# Design review: a minibinder for a family 19 glycoside hydrolase

The target is a family 19 glycoside hydrolase from Gammaproteobacteria, possibly a single domain of the full protein.

Target sequence: MSIELTSEQLAEIMPKAKSENIDFYLPAINSQLSNFAIDTPLRVAHYIAQIAHESGSFRYKVENLNYSANALRAVFSKYFPDDDSADAHARQPEKIANVVYANRMGNGDTASGEGWQYRGRGLIQLTGKENYEKCGLSLGLDLIAQPELLEDDPDAAVGAACWYWDSRQLNEYADEDDIKAITRRINGGYNGLDDRQAYLERAKQVLNIN

The binder has 63 residues arranged in three helices.

Starting binder: MTDEEFKVARSAMAQLSRSAPPSPEDHAFFDRLEEMLKSGTATVEELQKLFNDLLELQDRKQQ

Backbone model:
């Protein structure tokens, strides 16, 4: 038995979402969540709340990496230890991605271009060649050859978010109504917890959860 | 710190944390970042140290 959402329900959960973004994902949401046992009102409410937060109410489809020299120096000083190195990469997303994601998450070195190729995409910003490969195997898609499916194909994007949810075993925490545990398992901390809670409360209202 | 530097910091931590399930050490770094946000007084040097430590931790997890 699957839970079927309407565009009106998603708009109530995400009042700032553009209707075209809701329409882009809604059929895939309704067709795929039950495949991952996201099939009770409480599980659906928690799932929607988290992907709404992670995607900016379904707005963000791909990581843009357009960082200033100052941001590179502040956040990535390990890779940009002086102003000259930061200036050489500033506002060049592909060059930045290939440095900061080199030799991480199954990516090759800077010269491989794989940091940019497998940058964050989709509803949960799936990042890294290894994650793209594992997700693709689970979904029956060649995400190594076609990583852009995660931004352009709503079935792939929703499927990947469901795969990620399942891989982190989040259904059992949703059953405990434990938004803090879910949030920590997704991003390691409580970043955005108030925003995630607001989405969850609206999702509970929409799904008639007491 | 500028608003941009802070936004980039949050984005980088989020993306790096998705490479593997967060460890207790990852939790500590994210908790420390949240404290720095609440204080509003973090220096660039403190941010640099936090991120260098996080990146080094992530490097160890891939070995």
């Amino acid at each position: 038995m699957s839970i079927e959402l309407t565009s009106e329900q998603l708009a109530e959960i995400m009042p700032k979402a553009k209707s075209e973004n809701i329409d882009f994902y809604l059929p895939a949401i309704n067709s795929q969540l039950s495949n991952f046992a996201i099939d009770t009102p409480l599980r659906v409410a928690h799932y929607i709340a988290q992907i709404a937060h992670e995607s900016g109410s379904f707005r963000y489809k791909v990581e843009n990496l357009n960082y200033s020299a100052n941001a590179l120096r502040a956040v990535f000083s390990k890779y940009f230890p002086d102003d000259d190195s930061a200036d050489a990469h500033a506002r060049q997303p592909e060059k930045i991605a290939n440095v900061v994601y080199a030799n991480r998450m199954g990516n090759g070195d800077t010269a491989s271009g794989e940091g940019w190729q497998y940058r964050g995409r989709g509803l949960i910003q799936l990042t890294g060649k290894e994650n793209y490969e594992k997700c693709g195997l689970s979904l029956g898609l060649d995400l190594i050859a076609q990583p852009e499916l995660l931004e352009d194909d709503p079935d792939a994007a929703v499927g990947a978010a469901c795969w990620y949810w399942d891989s982190r075993q989040l259904n059992e925490y949703a059953d405990e109504d434990d938004i803090k545990a879910i949030t920590r398992r997704i991003n390691g901390g409580y970043n955005g917890l108030d925003d995630r809670q607001a989405y969850l409360e609206r999702a509970k209202q929409v799904l008639n959860i007491n | 710190m500028t608003d941009e530097e802070f936004k980039v910091a949050r984005s980088a931590m989020a993306q790096l944390s998705r490479s593997a399930p967060p460890s207790p050490e990852d939790h500590a770094f994210f908790d420390r970042l949240e404290e720095m946000l609440k204080s509003g007084t973090a220096t660039v040097e403190e941010l640099q140290k936090l991120f260098n430590d996080l990146l080094e931790l992530q490097d160890r997890k891939q070995q």

The site includes a largely nonpolar patch at target Ala74, Val75 and Phe76, basic residues such as Lys78, Arg104 and Arg168, and a helix end and loop running from Arg184 to Asn191. All structures and outcomes here are computed rather than measured, with effects on binding inferred by scoring the interfaces of predicted complexes. Each variant makes substitutions in the baseline, the best binder up to that point.

## 1. Ser17 to Asn and Asp59 to Glu

Predicted affinity falls sharply. In the baseline, Ser17 rests against target Asn187, and Asp59 forms salt bridges with target Lys78 and Arg104. The variant cannot be placed reliably on the target, so its contacts offer no explanation.

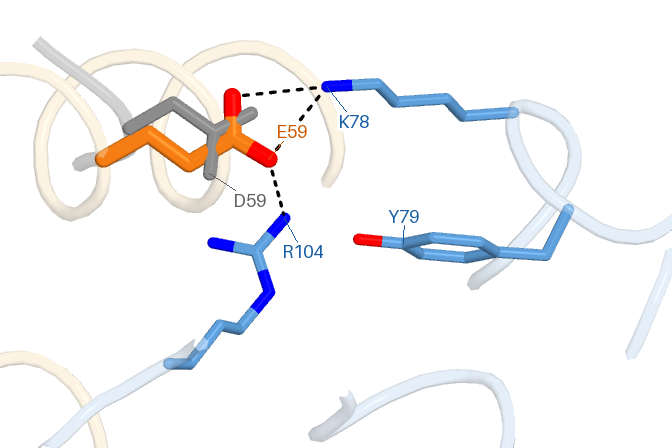
Asp59 to Glu near target Lys78, Tyr79 and Arg104, with the old side chain gray, the new one orange and target residues blue. Here and below, any dashes link polar atoms that lie close in one sampled model; the text counts only contacts that most of the models share.

## 2. Glu5 to Lys and Leu47 to Trp

This variant is inferior by the score. Lys5 keeps the glutamate's contacts with target Asn70 and Ala74 but loses Ala71. Leu47 lies against target Ala74, whereas Trp47 finds no consistent partner. The indole may be too bulky, though the charge reversal could also contribute.

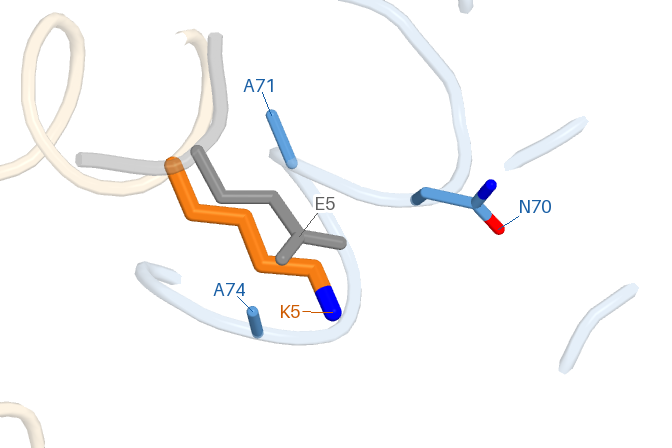
Glu5 to Lys beside target Asn70, Ala71 and Ala74.

## 3. Arg10 to Met and Val44 to Ile

Predicted affinity rises, and both substitutions enter the baseline. Met10 only grazes target Asn191, to which the arginine makes a hydrogen bond, while Ile44 covers target Ala74 as valine does. Elsewhere, binder Phe51 gains contact with target Phe76. Better nonpolar packing may help, but the contacts do not clearly explain the gain.

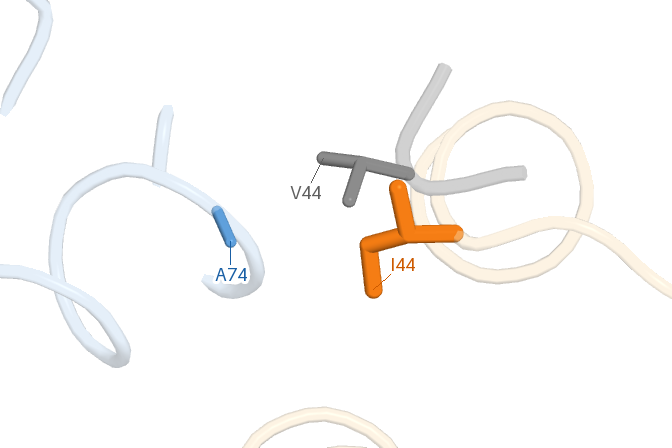
Val44 to Ile beside target Ala74.

## 4. Met10 to Tyr and Pro22 to Arg

The pair is predicted to strengthen binding greatly and is carried forward. Where methionine hardly reaches the target, Tyr10 hydrogen-bonds to target Asn187 and the backbone of Gly189, Tyr190 and Asn191. Pro22 simply rests on target Arg185 and Gly188; Arg22 keeps the Gly188 contact and hydrogen-bonds to the backbone of target Arg185 and Ile186.

Carbonyls at a helix end often lack partners, which would suit arginine's hydrogen-bond donors. Both new side chains plausibly help, but their shares cannot be separated.

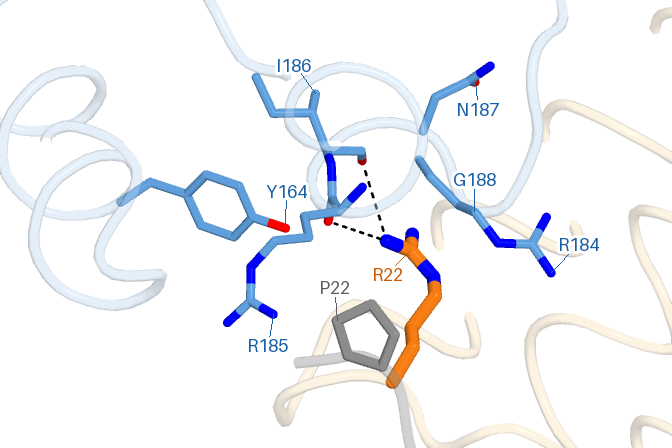
Pro22 to Arg with target Tyr164 and Arg184 through Gly188.

## 5. Asp31 to Asn and Glu34 to Ala

Predicted affinity decreases steeply. Asn31 touches target Tyr190 but lacks the aspartate's salt bridge to target Arg184. Ala34 sits against target Asn191 and cannot reproduce the glutamate's hydrogen bonds to the backbone there and at Tyr190. Binder Tyr10 also loses its hold on target Asn187, suggesting that one or both acids support a wider polar network.

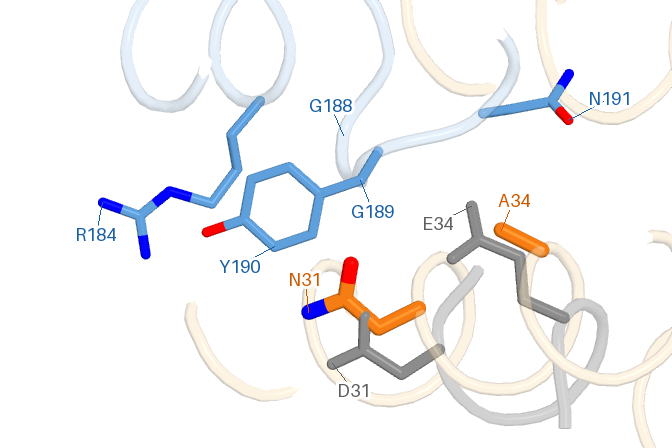
Asp31 to Asn and Glu34 to Ala with target Arg184 and Gly188 through Asn191.

## 6. Glu4 to Gln and Arg22 to Met

By the score, the variant is inferior. Gln4 gives up the glutamate's hydrogen bond to target Ser68 and its contact with Ala71. Met22 lies along target Arg184 and Gly188, but its side chain has no donors to replace arginine's bonds to the target backbone. Either loss could account for the result.

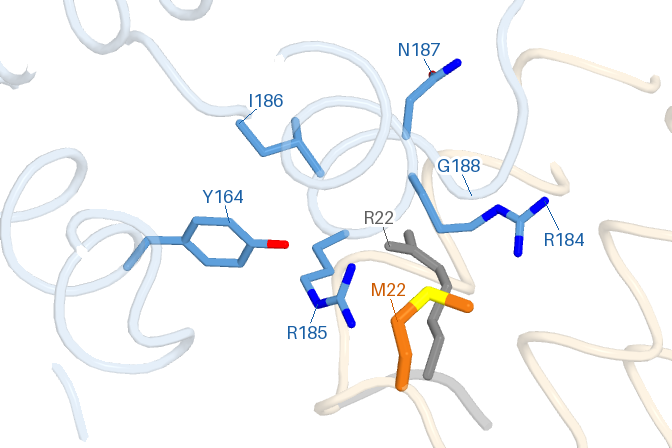
Arg22 to Met with target Tyr164 and Arg184 through Gly188.

## 7. Ala20 to Ser and Phe51 to Tyr

These substitutions are predicted to weaken binding greatly. Ala20 only brushes target Arg168, while Ser20 bonds to it through the binder backbone. Phe51 contacts target Val75 and Phe76, but Tyr51 keeps only Phe76. The cost of placing a hydroxyl on a nonpolar patch is a likely cause, although serine cannot be excluded.

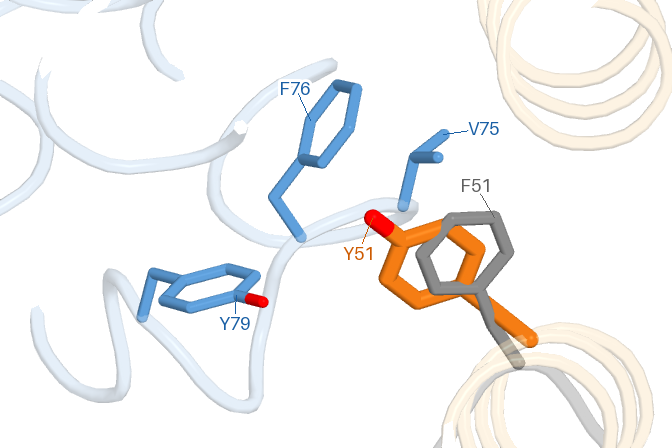
Phe51 to Tyr near target Val75, Phe76 and Tyr79.

## 8. Ser17 to Thr and Leu54 to Phe

The variant is superior by the score and becomes the baseline. Neither position touches the target consistently, before or after. Nearby, binder Leu16 gains contact with target Arg104 as binder Leu55 loses it, and binder Ser19 meets target Asn131. The benefit may be indirect, perhaps through packing within the binder.

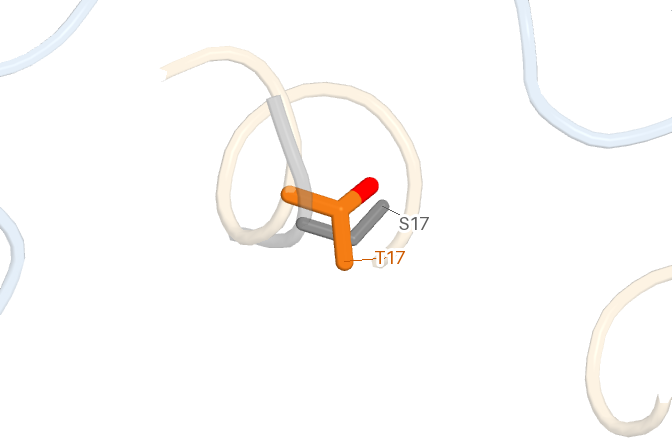
Ser17 to Thr, with no target residue near enough to show.

## 9. Arg22 to Pro and His27 to Ile

A large fall in predicted affinity follows. Proline rests on target Arg185 and Gly188 without arginine's bonds to the Arg185 and Ile186 backbone. Ile27 retains contact with target Arg184 but loses histidine's packing and hydrogen bond at Gly188. Both substitutions remove partners for the same stretch of target backbone, which probably explains the fall.

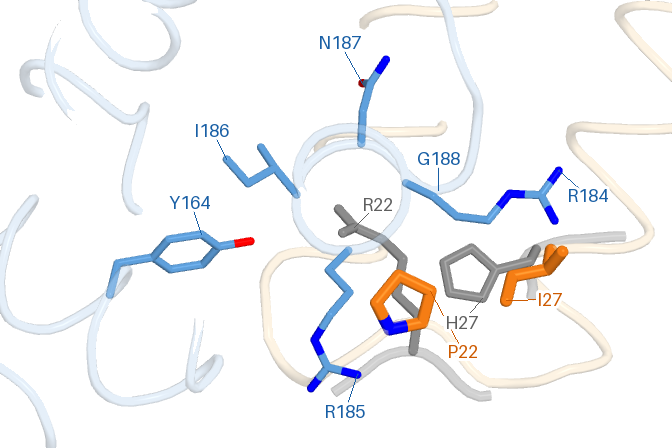
Arg22 to Pro and His27 to Ile with target Tyr164 and Arg184 through Gly188.

## 10. Ala20 to Asp and Arg22 to Glu

This pair is far inferior by the score. The backbone of Ala20 bonds to target Arg168 in the current baseline, while Asp20 makes no lasting contact. Glu22 forms a salt bridge with target Arg185 but cannot donate hydrogen bonds to its carbonyl or that of Ile186. Complementary charge apparently does not make up for the combined losses.

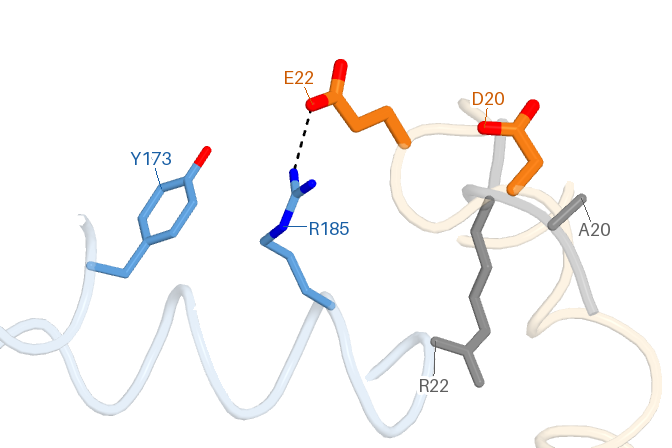
Arg22 to Glu and Ala20 to Asp near target Tyr173 and Arg185, with the old binder overlaid on the new pose.

## 11. Glu34 to Gln and Asp59 to His

Predicted affinity is essentially unchanged, and the baseline stays. Gln34 drops the glutamate's bonds to the backbone of target Tyr190 and Asn191, just skimming the latter. His59 trades salt bridges with target Lys78 and Arg104 for a marginal Arg104 contact. The contacts do not explain this tolerance; these acids may contribute less than their bonds suggest.

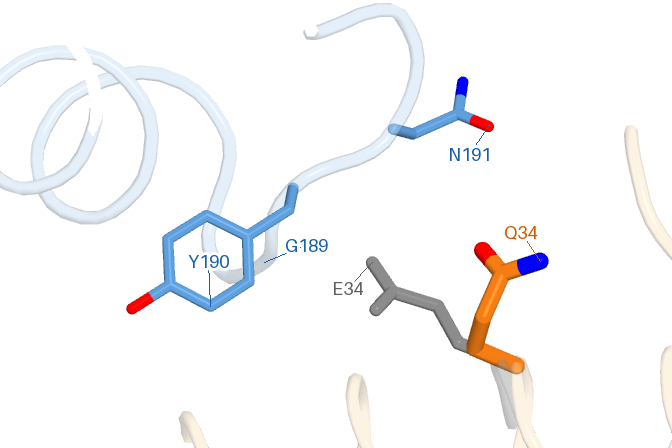
Glu34 to Gln beside target Gly189, Tyr190 and Asn191.

## 12. Glu5 to Phe and Phe30 to Tyr

Predicted affinity decreases. Phe5 extends the glutamate's contact with target Ala74 to Asn70 and Ala71, and Tyr30 covers target Asn187 through Gly189 as phenylalanine does. However, binder Tyr10 loses its hydrogen bond to target Asn187, and binder Val8 leaves target Phe76. Disturbed neighbors may outweigh the added packing.

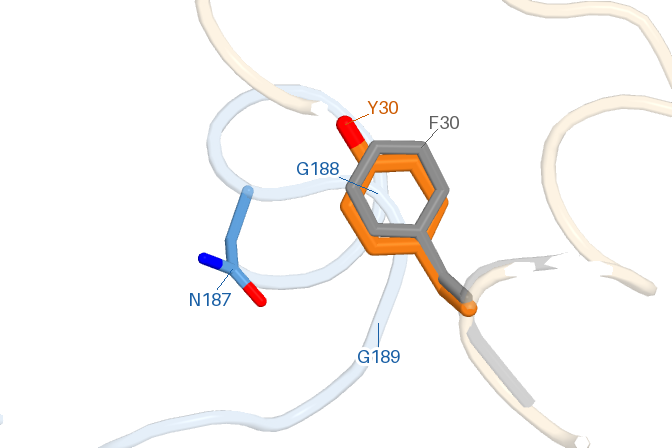
Phe30 to Tyr with target Asn187, Gly188 and Gly189.

## 13. Glu4 to Tyr and Ser19 to Asp

The variant is about level by the score and is not adopted. Like glutamate, Tyr4 contacts target Ala71 and hydrogen-bonds to Ser68, now at its backbone. Asp19 meets target Asn131 as serine does. The similar contacts fit the similar result.

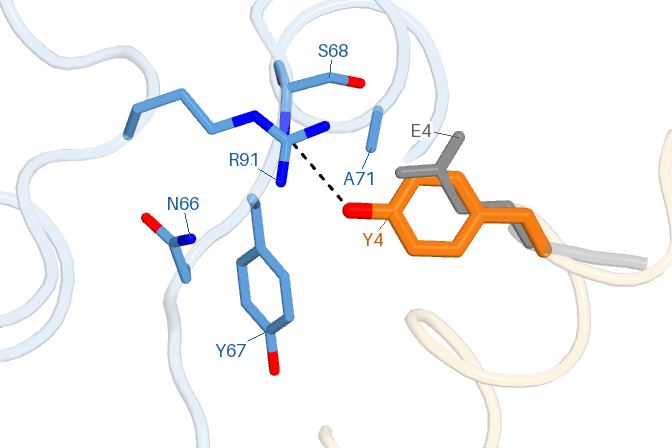
Glu4 to Tyr near target Asn66, Tyr67, Ser68, Ala71 and Arg91.

## 14. Arg22 to Pro and Gln48 to Ala

Predicted affinity falls a long way. Proline again forfeits the bonds to the backbone of target Arg185 and Ile186. Ala48 still touches target Ala74 but lacks glutamine's reach to Ser77 and the Arg73 backbone. The repeated declines point to the importance of Arg22, although it is never replaced alone.

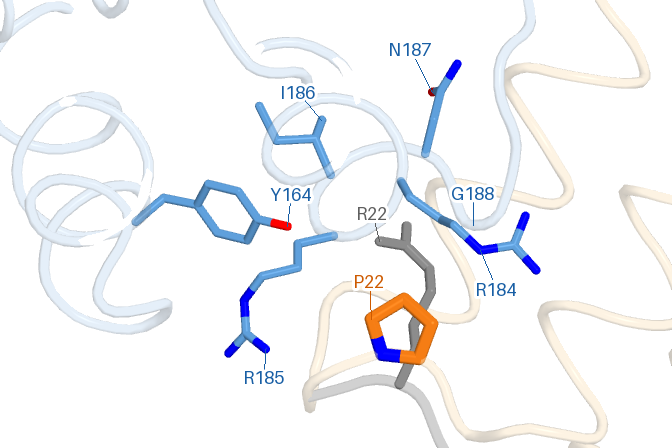
Arg22 to Pro with target Tyr164 and Arg184 through Gly188.

## 15. Phe30 to Tyr and Asp59 to Pro

Together these are predicted to weaken binding severely. Tyr30 stays on target Gly188 and Gly189 but leaves Asn187, and Pro59 loses the salt bridges to target Lys78 and Arg104. Variant 11 tolerates losing those bridges, so likelier causes are proline distorting the binder's third helix, the added hydroxyl at position 30, or both.

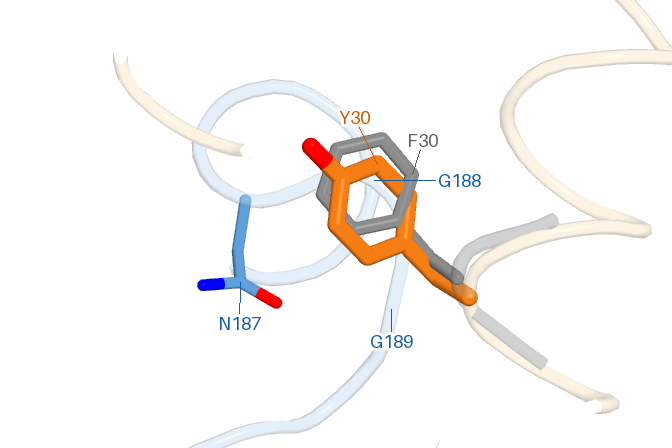
Phe30 to Tyr beside target Asn187 through Gly189.

## The final design and what the predictions favor

The best design is variant 8, which is far superior to the start by the score and has a confidently predicted interface. It carries Tyr10, Thr17, Arg22, Ile44 and Phe54.

Final binder: MTDEEFKVAYSAMAQLTRSAPRSPEDHAFFDRLEEMLKSGTATIEELQKLFNDFLELQDRKQQ

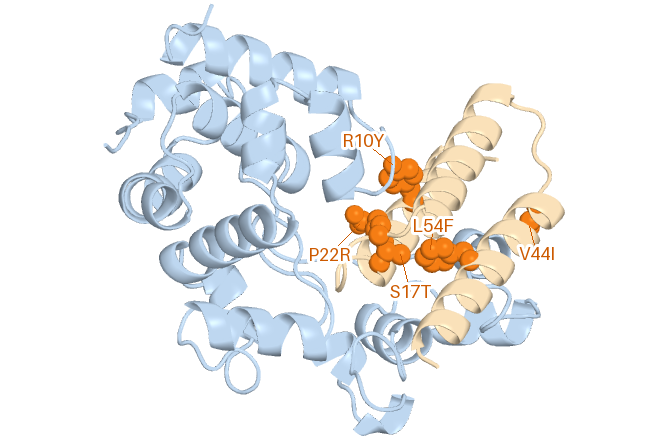
The final complex, with the target pale blue, the binder pale orange and side chains that differ from the start as orange spheres.

Because substitutions come in pairs, preferences at single positions are inferences. Chiefly, the predictions favor side chains that hydrogen-bond to the target backbone from Arg185 to Asn191: a tyrosine at binder position 10, a long donor like arginine at 22 and a histidine at 27. Beside them, binder Phe30 covers the loop's glycines and binder Asp31 pairs with target Arg184. Around target Ala74 to Phe76, they favor the binder's nonpolar Ile44, Leu47 and Phe51, with Gln48 bonding at the edge. Binder Thr17 and Phe54 are favored as a pair, apparently indirectly.

Binder positions 4, 19, 34 and 59 accept some variation. The predictions argue against replacing Arg22, removing the acids at 31 and 34 together, adding hydroxyls to Phe30 or Phe51, and placing tryptophan at 47 or proline at 59.